# A nanobody against an AsnC family transcriptional regulator

The target is an AsnC family transcriptional regulator from Lentibacter.

Target sequence: MSDCVFVQLRCKPGTTYKVAEALLLKELHSELYSTSGEWDLLLKVYVPKGEDVGKFVNERLLDVVGIERSLTTLTFKAF

Starting nanobody, numbered sequentially along the chain: EVQLVESGGGLVQAGGSLRLSCVASGIDISGENMAWYRQPPGNERDWVATISGDGTYYADSVKGRFTVSRDNAKNTLYLQMNSLEPEDTATYYCWDQYDDIWGQGTLVTVSS

Modelled complex:
């Protein structure tokens, strides 16, 4: 099992679906959801074993227009 | 209107250091994802560094030599470039990922 992390994105108003569409081309997430509250998108991400989590995620977000903020949450154990 | 203005470029000998500045107006860059790109002569723009709410990230070619930071009080993004090499010669641009806004660039020339 690769390491599982979650990425939350806050997007420029009106761009959430455009950002989601751009992310489909990045092969980053296994699941992608629009969410309510302070964040607009939630990504479930499996990082390949041996990869730097920050590097793996950032390389796939760095050129996506419309992202205001990103937050990567590491996980330790699934129950 | 959002504007980004880079400065601090110039001619420097290999092994030297420069600090680039990118002053933002029309947007508060505190906590936003911001980046530096560079365009070597005759080549495409290459990603250099990103600063986000949860960290800083660097291209392999500059890791350990360059540091991106920001001063929220001055609404300014910085790129500290140490141990400069001739292949670092490029026009450096700051980029606002949120609005897809680029500065006009500042030229860095590293002589051997």
């Amino acid at each position: 099992m690769s390491d599982c992390v979650f990425v939350q994105l806050r997007c420029k108003p009106g761009t959430t679906y455009k950002v989601a569409e751009a992310l489909l081309l990045k092969e980053l997430h296994s699941e992608l959801y629009s969410t309510s509250g302070e964040w607009d998108l939630l990504l479930k991400v499996y990082v390949p074993k041996g990869e730097d989590v920050g590097k793996f995620v950032n390389e796939r977000l760095l050129d996506v227009v419309g992202i205001e903020r990103s937050l990567t949450t590491l996980t330790f154990k699934a129950f | 209107e959002v504007q980004l203005v880079e400065s601090g470029g110039g001619l420097v000998q290999a092994g030297g250091s420069l600090r680039l500045s990118c002053v933002a107006s029309g947007i508060d860059i505190s906590g936003e994802n911001m980046a530096w790109y560079r365009q070597p002569p005759g080549n495409e723009r290459d990603w250099v560094a990103t600063i986000s709410g949860d960290g800083t990230y660097y291209a392999d070619s500059v890791k350990g030599r360059f540091t991106v930071s920001r001063d929220n009080a001055k609404n300014t993004l910085y790129l500290q470039m140490n141990s400069l090499e001739p292949e670092d010669t490029a026009t450096y641009y700051c980029w606002d990922q949120y609005d897809d806004i680029w500065g006009q660039g500042t030229l860095v020339t590293v002589s051997s």

All structures and binding effects described here are computed rather than measured, and remain predictions however reasonable they appear.

## The centre of CDR3

Round 1 introduces Q97V in the binder's CDR3, and the predicted effect is negative. Gln97 hydrogen-bonds to the backbone of target Leu61 and Val64, rests against Val64 and Ile67, and pairs its main chain with Gly66. Valine has no polar tip to reach those backbone groups, a plausible cause, although the variant cannot be placed reliably on the target.

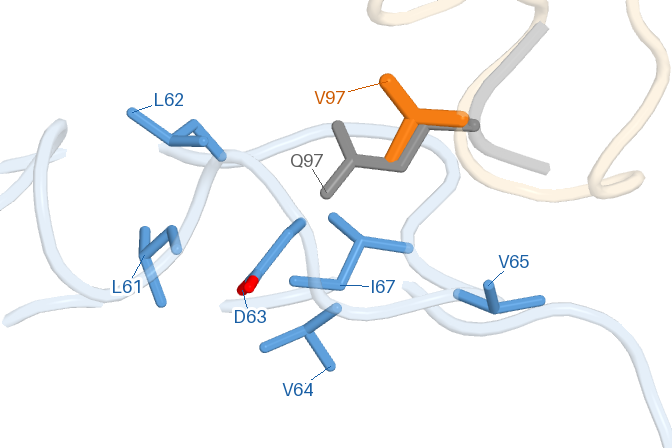
Q97V overlaid on the earlier pose near target Leu61, Val64 and Ile67, with the old side chain gray, the new one orange and target residues blue. Throughout, dashed lines are the polar contacts of just the one model drawn; the description keeps to bonds found in a majority of the models.

In round 2, Q97N also has a negative predicted effect. Asparagine keeps the amide but is one methylene shorter, and its binding mode is uncertain. Reach therefore seems to matter as well as polarity.

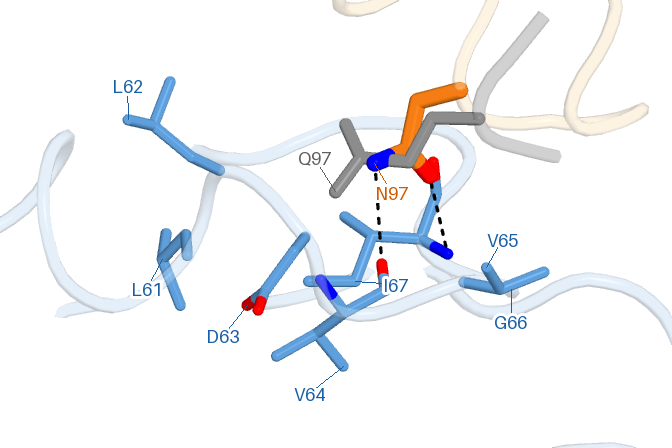
Q97N beside the target segment from Leu61 to Ile67.

Round 3 makes the neighbouring substitution Y98T, with a strongly positive predicted effect. Tyr98 lies against target Lys12, Pro13, Ile67 and Glu68, whereas threonine keeps only Lys12 and Glu68. Binder Asp99, already salt-bridged to Lys12, now also packs against it. Removing the ring may let the loop settle closer, and this variant becomes the running best.

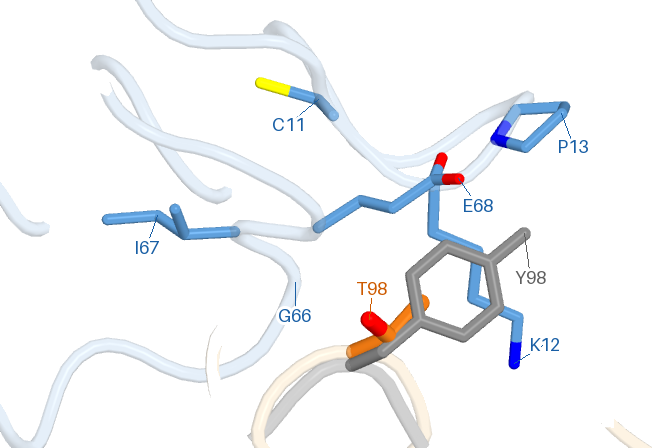
Y98T among target Lys12, Pro13, Ile67 and Glu68.

## CDR2 and the CDR3 loop

Round 4 combines S52D in CDR2 with D99R in CDR3, and the predicted effect is strongly negative. Ser52 only grazes target Ser70, while Asp99 pairs with target Lys12. No dependable complex emerges. Repulsion between arginine and lysine is a reasonable suspect, but this round cannot separate the two substitutions.

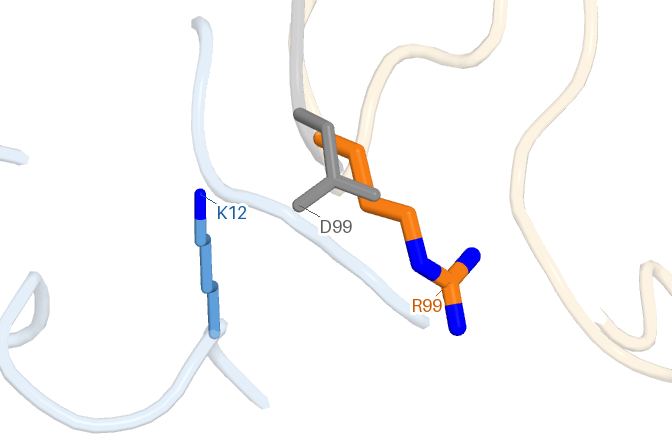
D99R superimposed on the earlier pose, beside target Lys12.

A strongly negative predicted effect follows Q97R in round 5. The variant has no reliable placement, but a longer, charged side chain probably fits poorly where glutamine meets the backbone of target Leu61 and Val64.

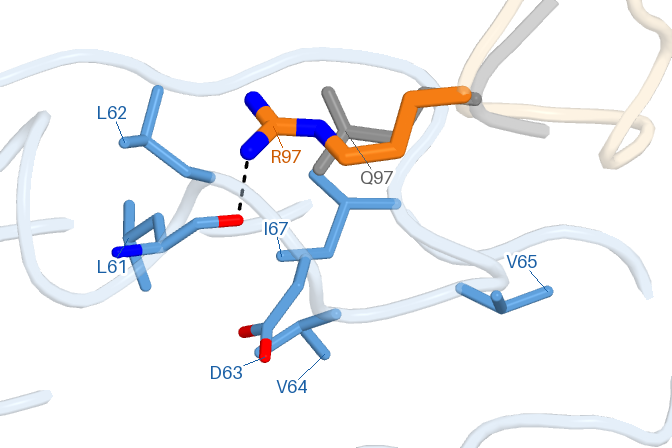
Q97R with target Leu61, Val64 and Ile67.

For T98W, in round 6, the predicted effect is again strongly negative. Threonine sits against target Lys12 and Glu68, whereas the tryptophan variant finds no convincing orientation. Together with the gain on removing tyrosine, this suggests that the site has little room for an aromatic ring.

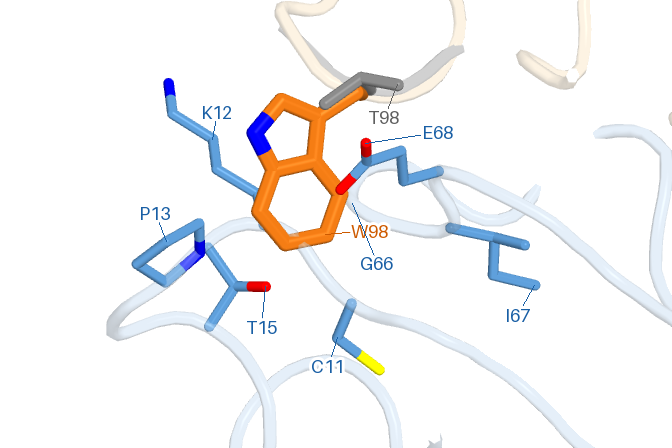
T98W overlaid on the earlier pose, near target Lys12, Pro13 and Glu68.

## CDR1 and CDR2 along the target strand

Round 7 places E32G in CDR1, and the predicted effect is negative. Glu32 leans on target Glu68 despite their like charges. Glycine removes that repulsion but scarcely reaches Glu68 or Arg69, and a new backbone hydrogen bond from binder Gly31 to Arg69 does not compensate. Lost packing or added loop flexibility may outweigh the electrostatic relief.

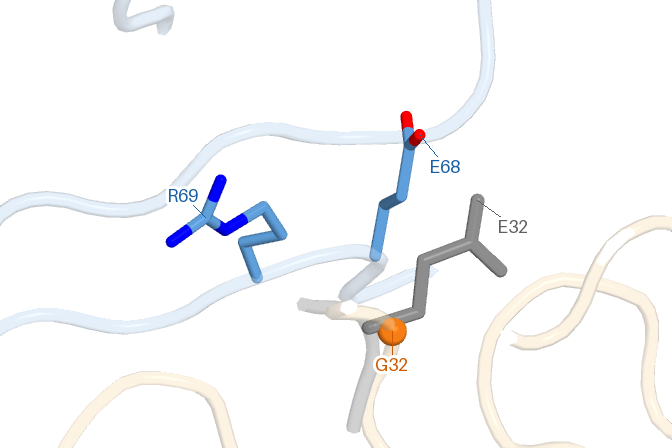
E32G opposite target Glu68 and Arg69.

The predicted effect of N33S in round 8 is strongly negative. Asn33, in CDR1, packs against target Glu68 and Arg69 and hydrogen-bonds to both the side chain and backbone of Ser70. Serine retains the main-chain pairing with Glu68 and adds a bond to its backbone, but gives up the rest. Elsewhere, binder Thr98 gains a bond to the backbone of target Ile67, while binder Asp54 loses its bond to that of Thr72. The longer amide appears better able to span this strand.

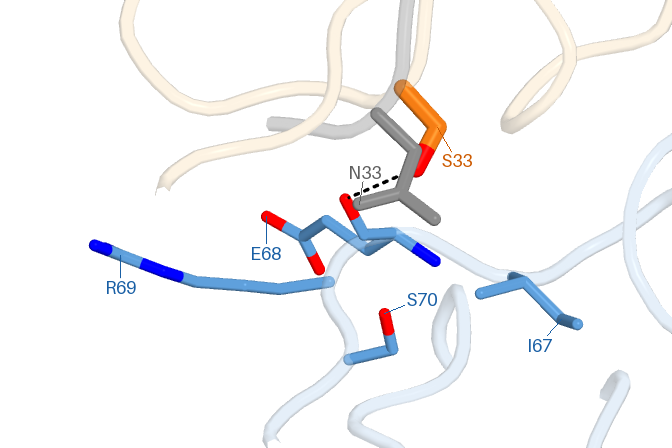
N33S along target Ile67, Glu68, Arg69 and Ser70.

Round 9 pairs E32R in CDR1 with G53S in CDR2, giving a positive predicted effect. Arg32 removes the like-charge pairing with target Glu68, though it makes only glancing contact, and Ser53 hydrogen-bonds to the backbone of target Ser70, which glycine hardly touched. Against this, a bond from binder Asp54 to target Thr72 is lost, as is the packing of binder Trp95 and Gln97 on target Val65 and Val64, respectively. Neither substitution can be credited alone, and both enter the running best.

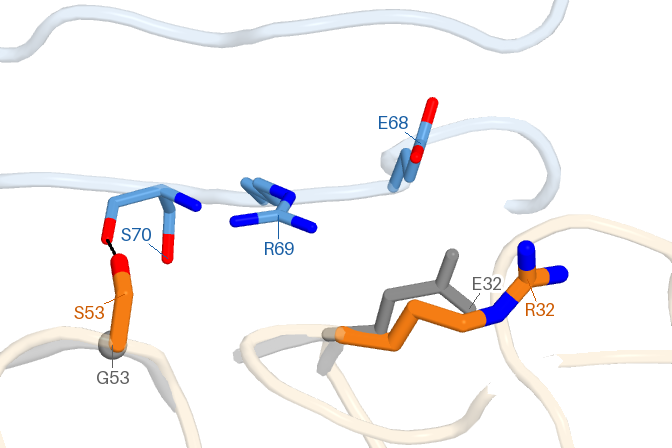
E32R and G53S beside target Glu68, Arg69 and Ser70.

## Around target Lys12, Glu68 and Arg69

In round 10, T98S has a positive predicted effect and is carried forward. Serine gives up threonine's contact with target Lys12, stays against Glu68, and forms a main-chain hydrogen bond with Ile67. Binder Arg32 now packs against Glu68 and forms a salt bridge with it. Losing a methyl group may thus improve the fit of both CDR3 and CDR1.

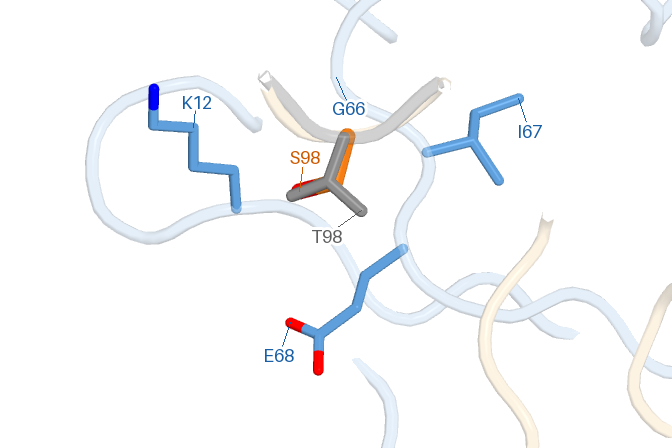
T98S near target Lys12, Ile67 and Glu68.

Round 11 tests D99A, whose predicted effect is strongly negative. Alanine cannot reproduce the salt bridge between Asp99 and target Lys12, and the modelled arrangement becomes uncertain. Since alanine adds neither bulk nor charge, the missing carboxylate is the likely cause.

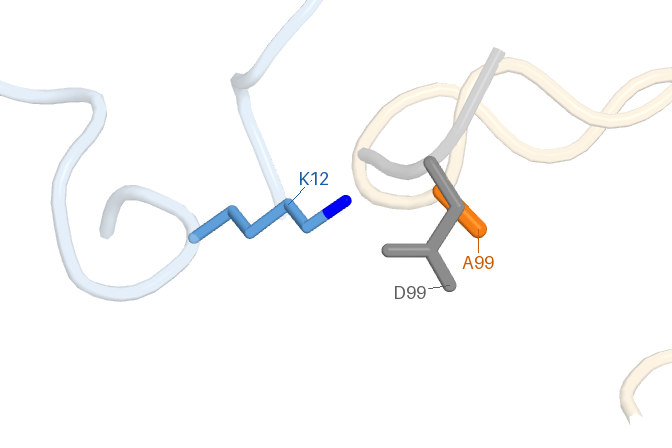
D99A laid over the earlier pose, with target Lys12.

Together, G31S in CDR1 and T50A in CDR2 give a strongly negative predicted effect in round 12. Ser31 rests on target Arg69, which glycine only brushed, but binder Ser30 loses its backbone hydrogen bond to that residue. Position 50 stays at the margin of target Asn58 and Leu62. Glycine may permit a loop shape that serine disturbs, yet these modest changes do not explain so large an effect, and either substitution could be responsible.

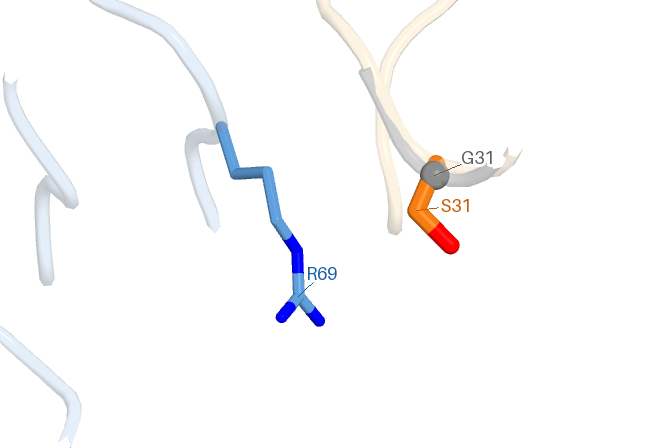
G31S next to target Arg69.

Round 13 makes D99R alone, and the predicted effect is strongly negative. The charge that complemented target Lys12 is reversed, and no trustworthy binding mode results. This substitution is therefore enough to produce a loss like that of round 4, leaving the effect of S52D unknown.

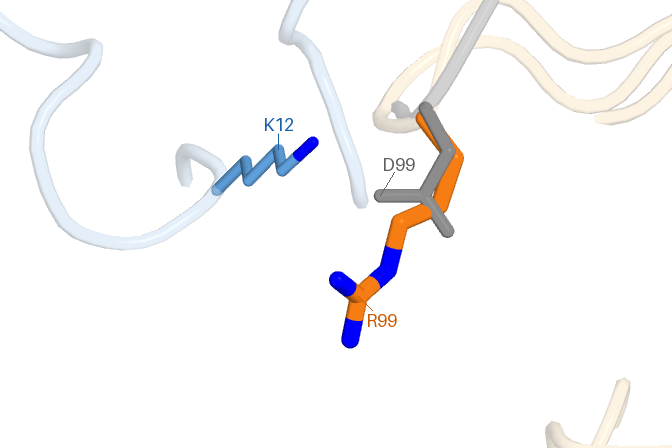
D99R and target Lys12, with the variant aligned to the earlier pose.

With S98L in round 14, the predicted effect is strongly negative. Leucine keeps serine's contacts, adds packing against target Lys12, Gly66 and Ile67, and pairs its main chain with Gly66. Binder Tyr37, Trp47 and Ser53 also gain contacts. However, binder Arg32 loses its packing and salt bridge with target Glu68, and binder Asp99 no longer packs against Lys12. The extra bulk seems to disturb charged pairs that are worth more than the added contacts.

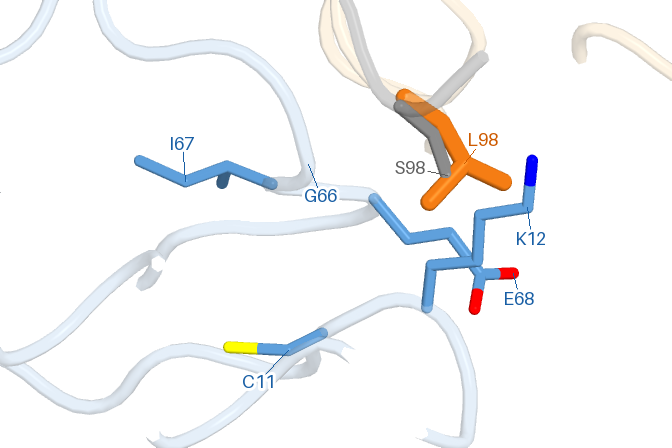
S98L among target Lys12, Gly66, Ile67 and Glu68.

## The strand from Glu68 to Thr72

Round 15 introduces R32H, with a negative predicted effect. Histidine lies against target Glu68 and Arg69 and hydrogen-bonds to Glu68, but the salt bridge is gone. A mostly neutral ring is probably a poorer partner for this carboxylate than arginine.

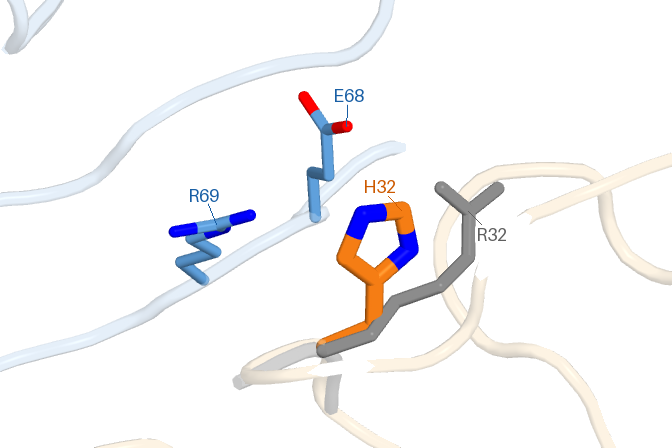
R32H facing target Glu68 and Arg69.

In round 16, the CDR2 substitutions T50G and D54R have a strongly negative predicted effect. Thr50 has little contact with the target, whereas Asp54 rests on target Leu71 and hydrogen-bonds to the backbone of Thr72. The variant cannot be positioned with confidence. Arginine may disrupt the strand contact, or glycine may loosen CDR2, and the two possibilities are not distinguished.

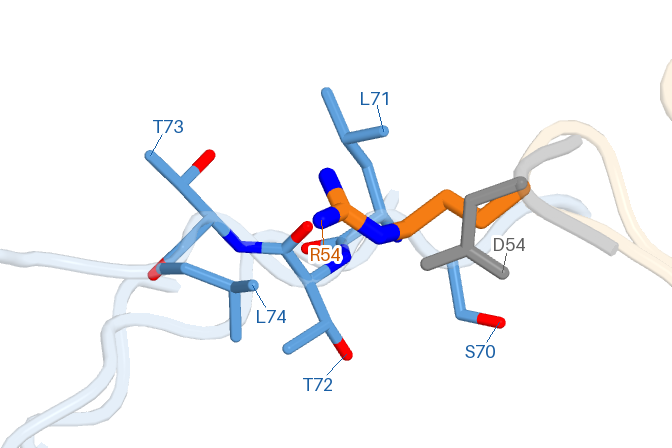
D54R overlaid on the earlier pose, near target Ser70, Leu71 and Thr72.

## The interface as a whole

The best design overall is that of round 10. It carries E32R, G53S and Y98S relative to the start, and their combined predicted effect is strongly positive. Its interface is modelled with confidence.

Final nanobody: EVQLVESGGGLVQAGGSLRLSCVASGIDISGRNMAWYRQPPGNERDWVATISSDGTYYADSVKGRFTVSRDNAKNTLYLQMNSLEPEDTATYYCWDQSDDIWGQGTLVTVSS

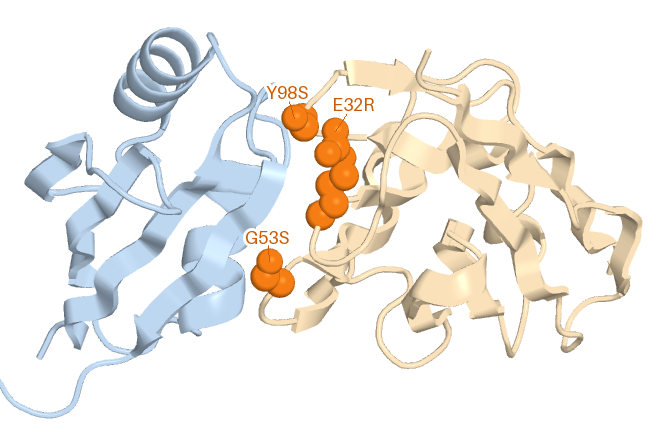
The final complex, with the target pale blue, the binder pale orange and the side chains that differ from the start as orange spheres.

The predictions favor a binder that meets this target's exposed backbone with polar side chains of suitable length: glutamine at 97 for target Leu61 and Val64, and asparagine at 33 for the strand around Ser70. They also favor complementary charges, with aspartate at 99 facing target Lys12 and arginine at 32 facing Glu68. Position 98 does best with a small polar residue, serine, which appears to leave room for both pairs.

Binder Trp47, Tyr57, Asp60, Trp95 and Asp100 supply further modelled contacts but are never varied, while Gly31, Thr50, Ser53 and Asp54 are assessed only in paired substitutions. The predictions argue against bulk at 98, removing or reversing the charge at 99, and replacing the amides at 33 and 97. Added contacts offer no expected benefit here when they come at the cost of these interactions.